Shaping a nanobody against a DUF1428 protein

A proline in a long loop of this target, a DUF1428 domain-containing protein from Alphaproteobacteria, meets two aromatic rings of the starting nanobody. Around it, helices, strands and other loops complete the site. Every structure here is computed, and every statement about binding is inferred from those models, with nothing measured.

The target: MPLPYVEGFLIPVPAGGRDAYLEAARIAAPIFRELGALSVVEAWGDDIADGKVTDFRRAVLAEPGEAVVFSWITWPDKPTRDAGKAAMMADERMKSAGMPFDGKRMIVGGFQAILDTGHDPSS

The starting nanobody: QVQLVESGGGMVQPGGSLRLSCAASGFTVEDYVMFWVRRAPGKGPEWVSSITYKSGVTLYADSVKGRFTISRDNAKNTLYLQMNSLKPEDTALYYCAKHNIRWWFGDNDWGQGTQVTVSS

A model of the two together, with the target as the first chain:
Amino acid sequence: MPLPYVEGFLIPVPAGGRDAYLEAARIAAPIFRELGALSVVEAWGDDIADGKVTDFRRAVLAEPGEAVVFSWITWPDKPTRDAGKAAMMADERMKSAGMPFDGKRMIVGGFQAILDTGHDPSS
Amino acid sequence: QVQLVESGGGMVQPGGSLRLSCAASGFTVEDYVMFWVRRAPGKGPEWVSSITYKSGVTLYADSVKGRFTISRDNAKNTLYLQMNSLKPEDTALYYCAKHNIRWWFGDNDWGQGTQVTVSS
Repeated sequence: MPLPYVEGFLIPVPAGGRDAYLEAARIAAPIFRELGALSVVEAWGDDIADGKVTDFRRAVLAEPGEAVVFSWITWPDKPTRDAGKAAMMADERMKSAGMPFDGKRMIVGGFQAILDTGHDPSS
Repeated sequence: QVQLVESGGGMVQPGGSLRLSCAASGFTVEDYVMFWVRRAPGKGPEWVSSITYKSGVTLYADSVKGRFTISRDNAKNTLYLQMNSLKPEDTALYYCAKHNIRWWFGDNDWGQGTQVTVSS
């Protein structure tokens, strides 16, 4: 099996918003899985270093007190991710997956995995 | 055209109460996740409370649980925040917001805010 395709996110979330974020993720994650995602991980920033030039907070212009969420979705390949994302944006269940962050400061990108020591090539 | 107009702010002593209103036009409040966020002077945004699309499930930040109640009146197309047992730490500009359905690529719609000041 080829290495997975990864969609990564950095999201600045307002102070106190962890539960609201998690509730939205609990609605969205099963939908991604139905659409062919292999896994969905949401990670709440805990120990984020201040960089000399840049860091996770600066990357998203995090304001004082905001948390940074680091999340990723693994997909079997890019075509599956592309189709899944299009279908996700039209899914009526996403109406309930609202959360109070500034979407303009969220960053997202697609990454082809080039090393994955947990990957089973025979699967 | 989507508009959100907050009102009901003001000055109040610690322990007092206020009810904030958010009059919405251009959309139906029941059809969206609606929420309140506040900004204290010199601080970034803090999420306060949300109410979900249709089912009306409510969520609260730990800092306000048991003191604040979010609600909506669908007939008046209005979102509310009842704030009881107010503390100086609740002093902030309070915004209501409508979540964009396509949150991956969209932004929220915000009002201009209403000031709440809690002081002795």

Numbering runs sequentially along each chain. The proline is the target's Pro100, and the rings are the binder's Phe35 and Trp47. The nanobody's framework lies against the target near Ala15 and Glu63. Of its three recognition loops, CDR1 and CDR2 meet the target between Lys95 and Pro100, while CDR3 reaches as far as the strand carrying target Phe9. Each candidate alters the working design, the best nanobody so far.

The first candidate combines Y53D, H99I and W103E, and predicted binding stays about level. In CDR2, Asp53 trades packing against target Lys95 for a hydrogen bond to Ser96. In CDR3, Ile99 adds contact with target Met99, while Glu103 gives up target Met94. A new salt bridge from binder Arg102 to target Glu92 may help offset the losses. None of the changes is kept.

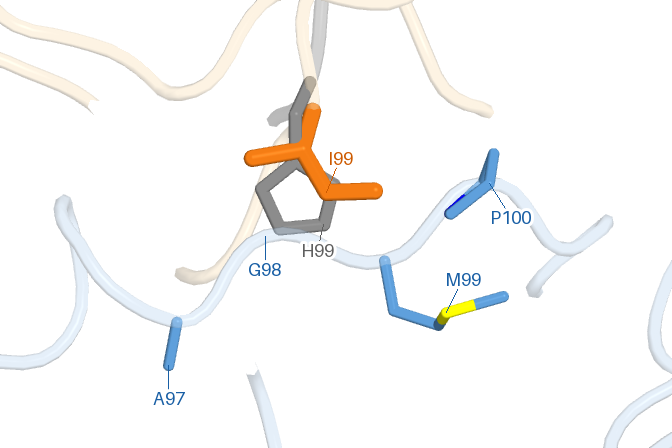
H99I beside target Ala97, Gly98, Met99 and Pro100, with the old side chain gray, the new one orange and the target's residues blue. Dashes in these pictures mark polar contacts in a single prediction; the description keeps to bonds found in a majority of the models.

Pairing H99I with N108A is predicted to diminish binding. Alanine cannot make the hydrogen bond that Asn108, late in CDR3, offers the backbone of target Phe101. That is a plausible cost, but the candidate has no reliable placement on the target to confirm it.

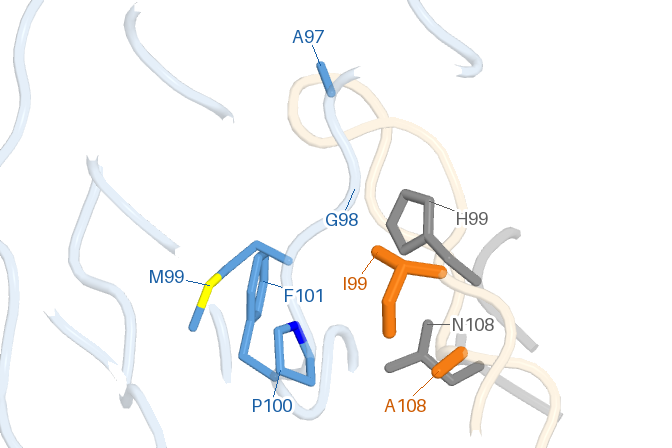
H99I and N108A along the target loop from Ala97 to Phe101.

D31E and I101V together are predicted to boost binding. In CDR1, either acid only grazes target Lys95. In CDR3, Ile101 rested against that lysine, whereas the shorter valine just brushes target Met94. These contacts do not explain the gain. Both changes enter the working design.

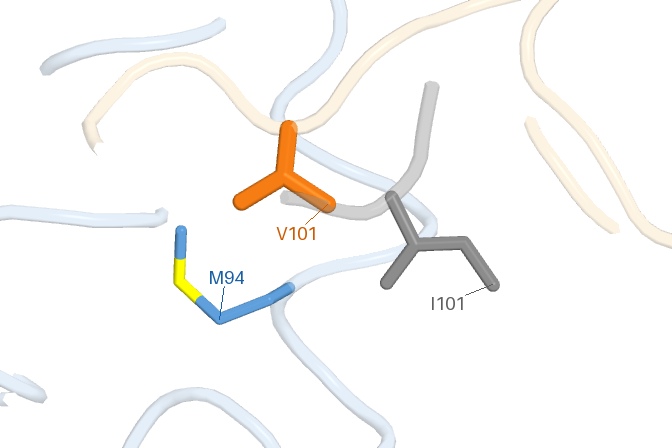
I101V near target Met94, with the old binder laid onto the new pose.

Next come V101L and R102H, which are predicted to diminish binding sharply. They enlarge one CDR3 side chain and replace its long, charged neighbor with a mostly neutral ring. Neither old residue held the target firmly, so the trouble may lie in loop shape, though the modelled complex is too uncertain to say.

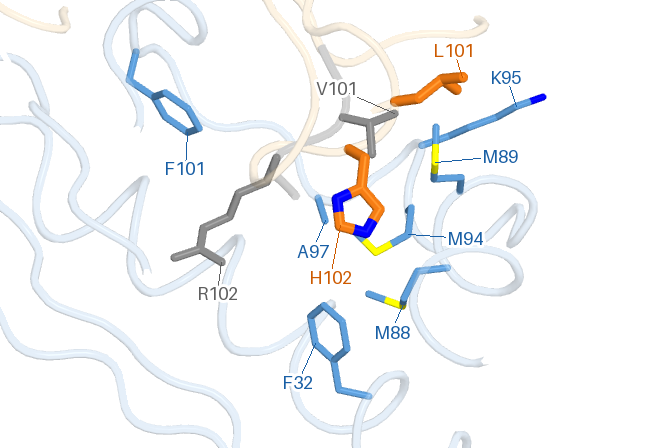
V101L and R102H near target Met88, Met89, Met94 and Lys95.

V33N, L59G and N108H are predicted to diminish binding greatly. They put a polar amide where CDR1's Val33 lay on target Ser96 and Gly98, remove the CDR2 side chain touching target Glu23, and replace the asparagine bonded to the backbone of target Phe101. Any of these could matter, and no dependable pose emerges.

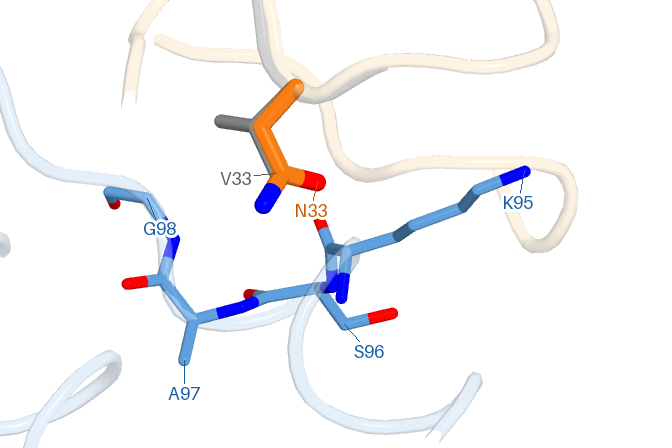
V33N beside target Lys95 to Gly98, with the variant laid onto the earlier design's pose.

With S50R and L59F, predicted binding diminishes steeply. Both CDR2 positions face a target helix, binder Ser50 just reaching Ala20 and binder Leu59 leaning on Glu23. Two larger side chains may crowd that helix, although their new contacts cannot be modelled with confidence.

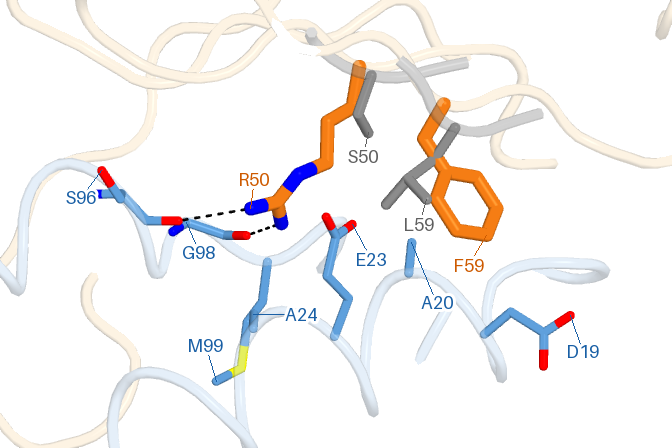
S50R and L59F near target Asp19, Ala20, Glu23 and Ala24.

The CDR3 pair F105W and D107Y is predicted to boost binding. Trp105 only skims target Met106, as the phenylalanine did, and Tyr107 loses the aspartate's contact with target Lys104 without finding a stable partner. Elsewhere, framework Lys65 gains a salt bridge to target Asp19. The local contacts offer no clear reason for the improvement, and both changes are carried forward.

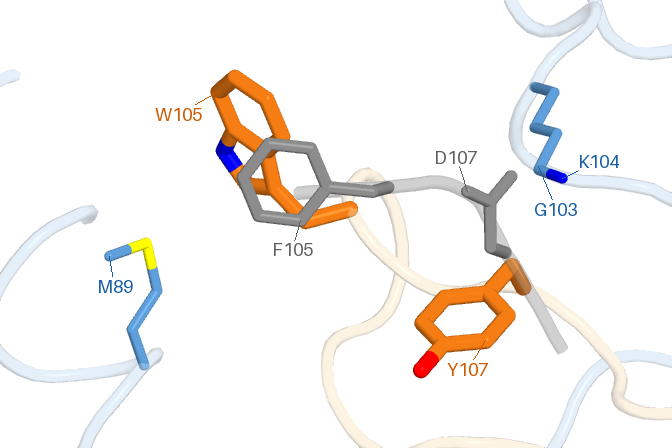
F105W and D107Y with target Met89, Gly103 and Lys104.

Combining F35S, Y53D and H99I is predicted to diminish binding severely, and leaves no trustworthy pose. Binder Phe35 covered target Met99 and Pro100, binder Tyr53 lay against Lys95 and Ser96, and binder His99 hydrogen-bonded to the backbone of Met99. Removing all three rings probably strips too much support from this one target loop.

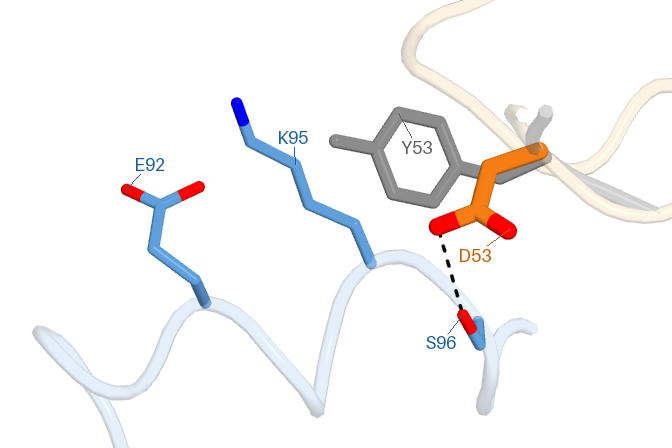
Y53D near target Glu92, Lys95 and Ser96.

V33D with W105R is predicted to diminish binding by a wide margin. Each puts a charge in place of a hydrophobic side chain, one beside target Ser96 and Gly98, the other near target Met106. Burying unpaired charges is costly and may be the cause, but the candidate's position on the target is unresolved.

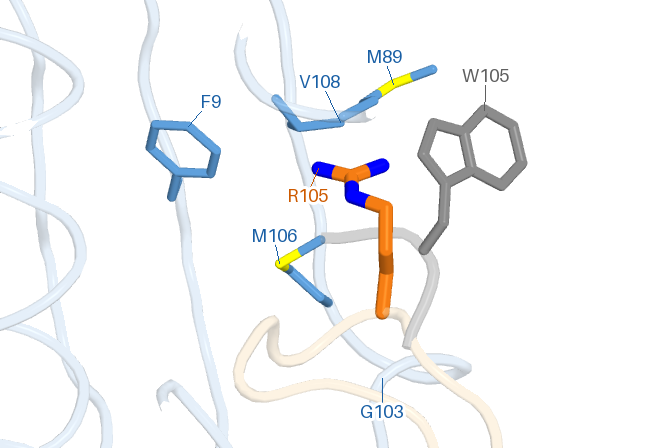
W105R near target Phe9, Met89 and Met106, with the variant laid onto the earlier design's pose.

The next candidate carries E31D, W104R and W105F, and is predicted to boost binding. In CDR3, Trp104 lay against target Phe9, Phe32 and Met106. Arg104 runs along target Phe9, Ile11, Phe101 and Met106, hydrogen-bonds to Tyr21 and Ser71, and forms a salt bridge with Glu42. Arginine seems to suit this pocket because its hydrocarbon stem can line the greasy walls while its charged tip finds polar partners.

Meanwhile, the binder's restored Phe105 settles among target Phe9, Lys85, Met88, Met89 and Met106, and its restored Asp31 only grazes target Lys95. The gain cannot be assigned to a single change, and all three join the working design.

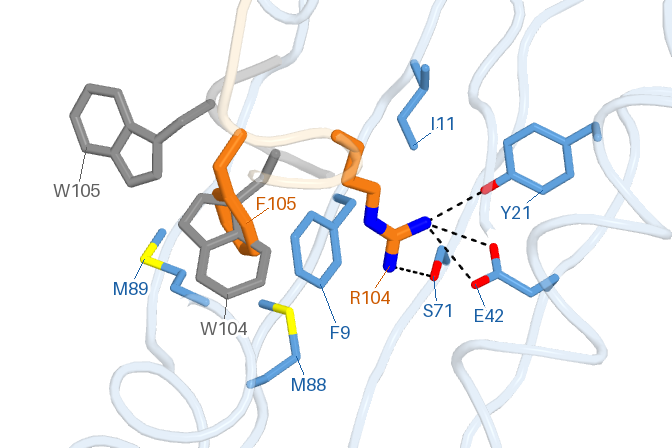
W104R and W105F among target Phe9, Ile11, Tyr21, Glu42, Ser71, Met88 and Met89.

Predicted binding diminishes with V33P and Y53L. Binder Pro33 keeps target Gly98 but shifts from Ser96 to Lys95, and binder Leu53 touches the same residues as the tyrosine. CDR3 also loses contacts, from His99 to target Ala97 and from Trp103 to target Met88, suggesting a disturbance beyond the changed positions.

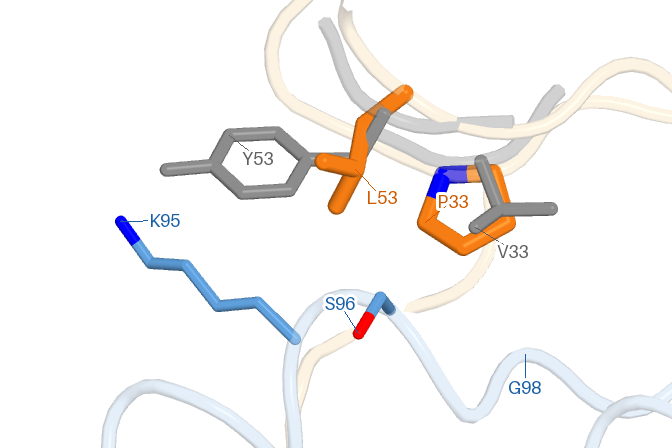
V33P and Y53L against target Lys95, Ser96 and Gly98.

Y53D and H99I, now on their own, are predicted to diminish binding strongly. Binder Asp53 again exchanges target Lys95 for a hydrogen bond to Ser96. Binder Ile99 still touches the loop but cannot reproduce histidine's hydrogen bonds to the backbone of target Ala97 and Met99. The pair was tolerated alongside W103E in the first candidate, perhaps because the starting histidine had no such bonds to lose.

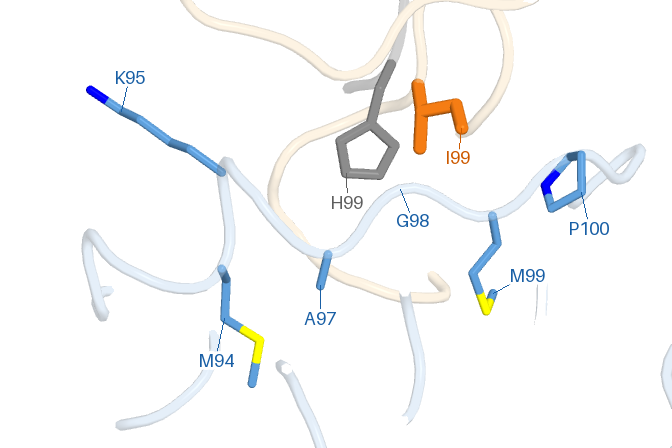
H99I beside target Ala97, Gly98, Met99 and Pro100.

Together, R104H and Y107Q are predicted to diminish binding heavily. Binder His104 retains target Phe9, Ile11 and the hydrogen bond to Tyr21, but loses Ser71 and the Glu42 salt bridge, as might be expected of a shorter, mostly uncharged residue. Binder Gln107 also lets go of target Asp102, which the tyrosine had come to touch.

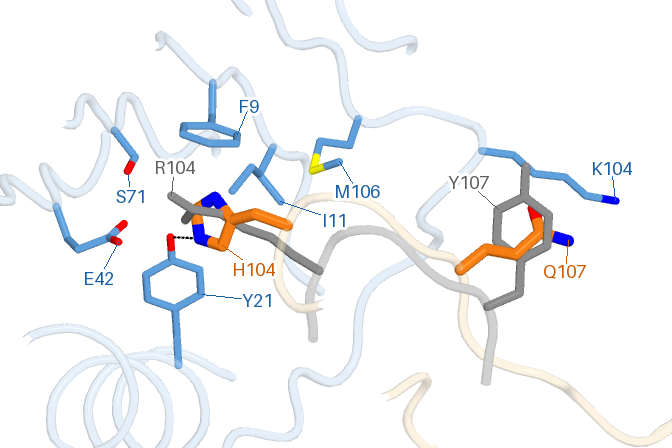
R104H and Y107Q with target Phe9, Tyr21, Glu42, Ser71 and Lys104.

A candidate with Y53D, H99I and R104W is predicted to diminish binding greatly. The backbone bonds from binder His99 vanish, and Trp104 lies against target Glu7, Phe9, Phe32, Lys85 and Met88 with none of arginine's polar links. Since the first two changes already cost a great deal, the tryptophan's share is unclear.

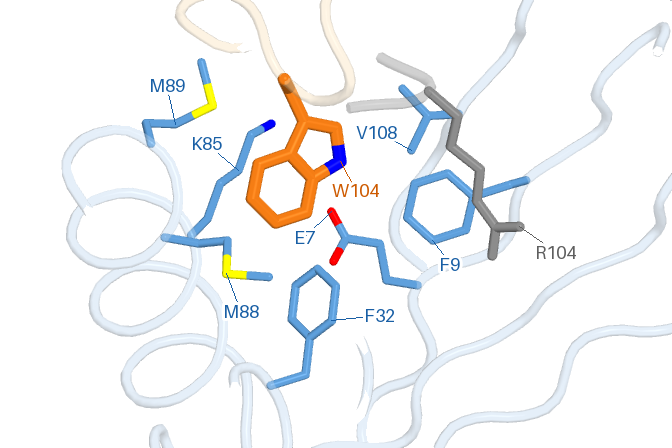
R104W among target Glu7, Phe9, Phe32, Lys85 and Met88, with the old binder laid onto the new pose.

V33M, L59W and R102Y are predicted to diminish binding. The binder's new aromatics find no extra partners, with Trp59 still on target Glu23 and Tyr102 on target Met89. Binder Met33 loses target Ser96, and binder Phe105 slips off Met89, so the added bulk may loosen the fit.

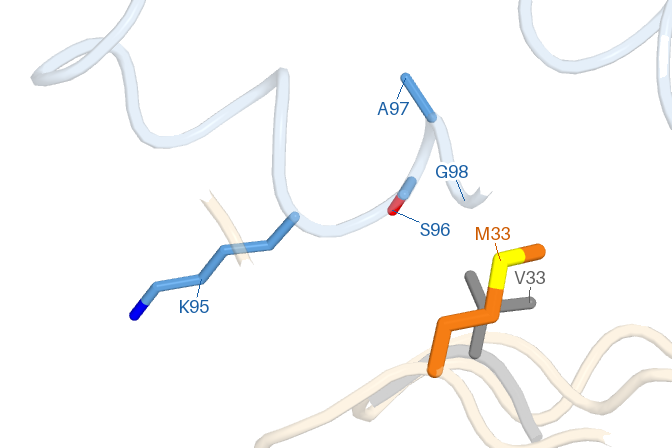
V33M beside target Lys95, Ser96, Ala97 and Gly98.

H99M and R104Y leave predicted binding essentially unchanged. The binder's new methionine rests on target Lys95 and Gly98 without histidine's hydrogen bonds. Binder Tyr104 fits against target Phe9, Ile11, Met99 and Met106 and hydrogen-bonds to Glu42, while binder Phe105 gains a backbone bond to target Met99. Those bonds may compensate for the ones lost. The working design stays as it is.

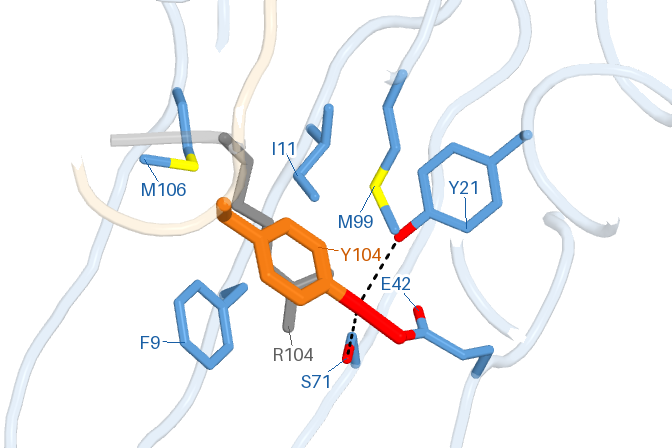
R104Y among target Phe9, Ile11, Glu42, Met99 and Met106.

With V33Y and H99L, binding is predicted to diminish. Both new side chains touch only target Gly98. The histidine's hydrogen bonds disappear, as does one from binder Asn108 to the backbone of target Met99, and this time nothing appears to replace them.

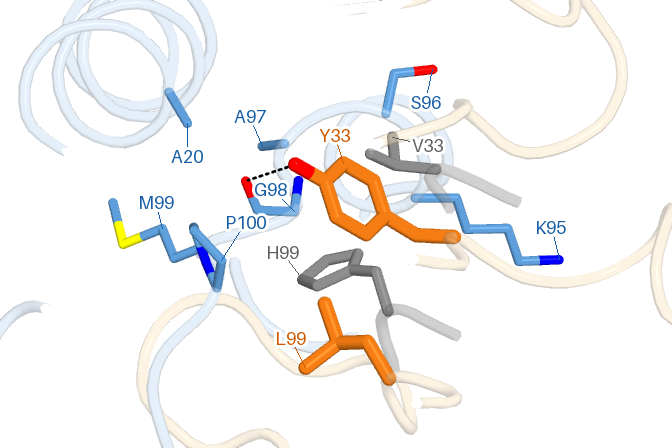
V33Y and H99L near target Ala20 and the loop from Lys95 to Pro100.

D31E, L59F and G106D are predicted to diminish binding drastically. In CDR3, Gly106 shared a backbone hydrogen bond with target Gly103, a close approach that may leave little room for a side chain. Without a credible pose that remains a guess, and L59F also appeared in an earlier steep loss.

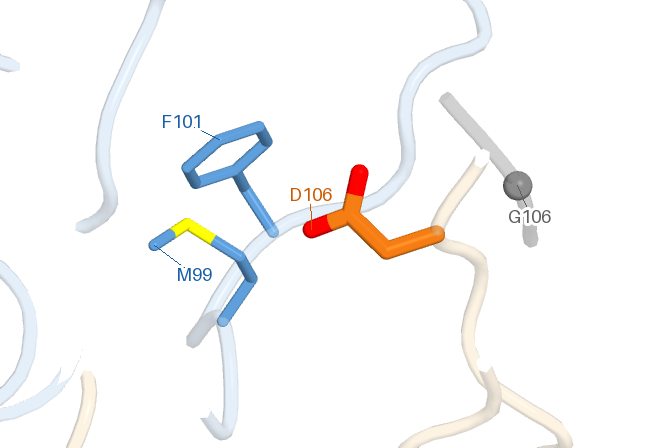
G106D near target Met99 and Phe101, with the variant laid onto the earlier design's pose.

The best design overall is the one produced by E31D, W104R and W105F. It differs from the start by I101V, W104R and D107Y, has a confidently modelled interface, and is predicted to bind far better.

Its sequence: QVQLVESGGGMVQPGGSLRLSCAASGFTVEDYVMFWVRRAPGKGPEWVSSITYKSGVTLYADSVKGRFTISRDNAKNTLYLQMNSLKPEDTALYYCAKHNVRWRFGYNDWGQGTQVTVSS

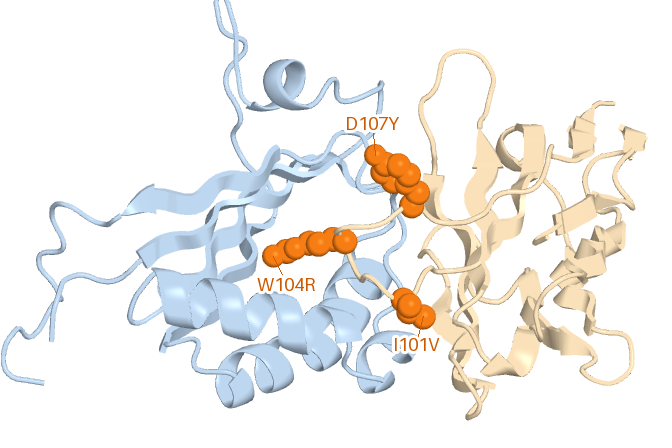
The whole final complex, with the target pale blue, the binder pale orange and the side chains that differ from the start as orange spheres.

The predictions favor a binder whose CDR3 combines hydrophobic packing with well-placed polar groups. At position 104, they favor a long side chain that passes target Phe9 and Ile11 and bonds to Glu42: arginine, or tyrosine in the company of H99M. Around it, binder Trp103 and Phe105 cover a methionine-rich surface, while Gly106, Tyr107 and Asn108 follow the target loop from Met99 to Lys104. Binder His99 holds that loop's backbone, and its bonds were given up without predicted cost only when others appeared.

Outside CDR3, the favored binder keeps a compact Val33, aromatic Phe35 and Tyr53, a small Ser50 and a medium-sized Leu59. Its framework adds Trp47 against target Pro100 and salt bridges from Arg39 and Lys65 to target Glu63 and Asp19, though these positions were never varied. The predictions disfavor bulk or polarity at binder position 33, larger residues at 50 and 59, histidine at 104, and charge at 105 or 106. Because those changes all came with others, each is a caution drawn from a combination.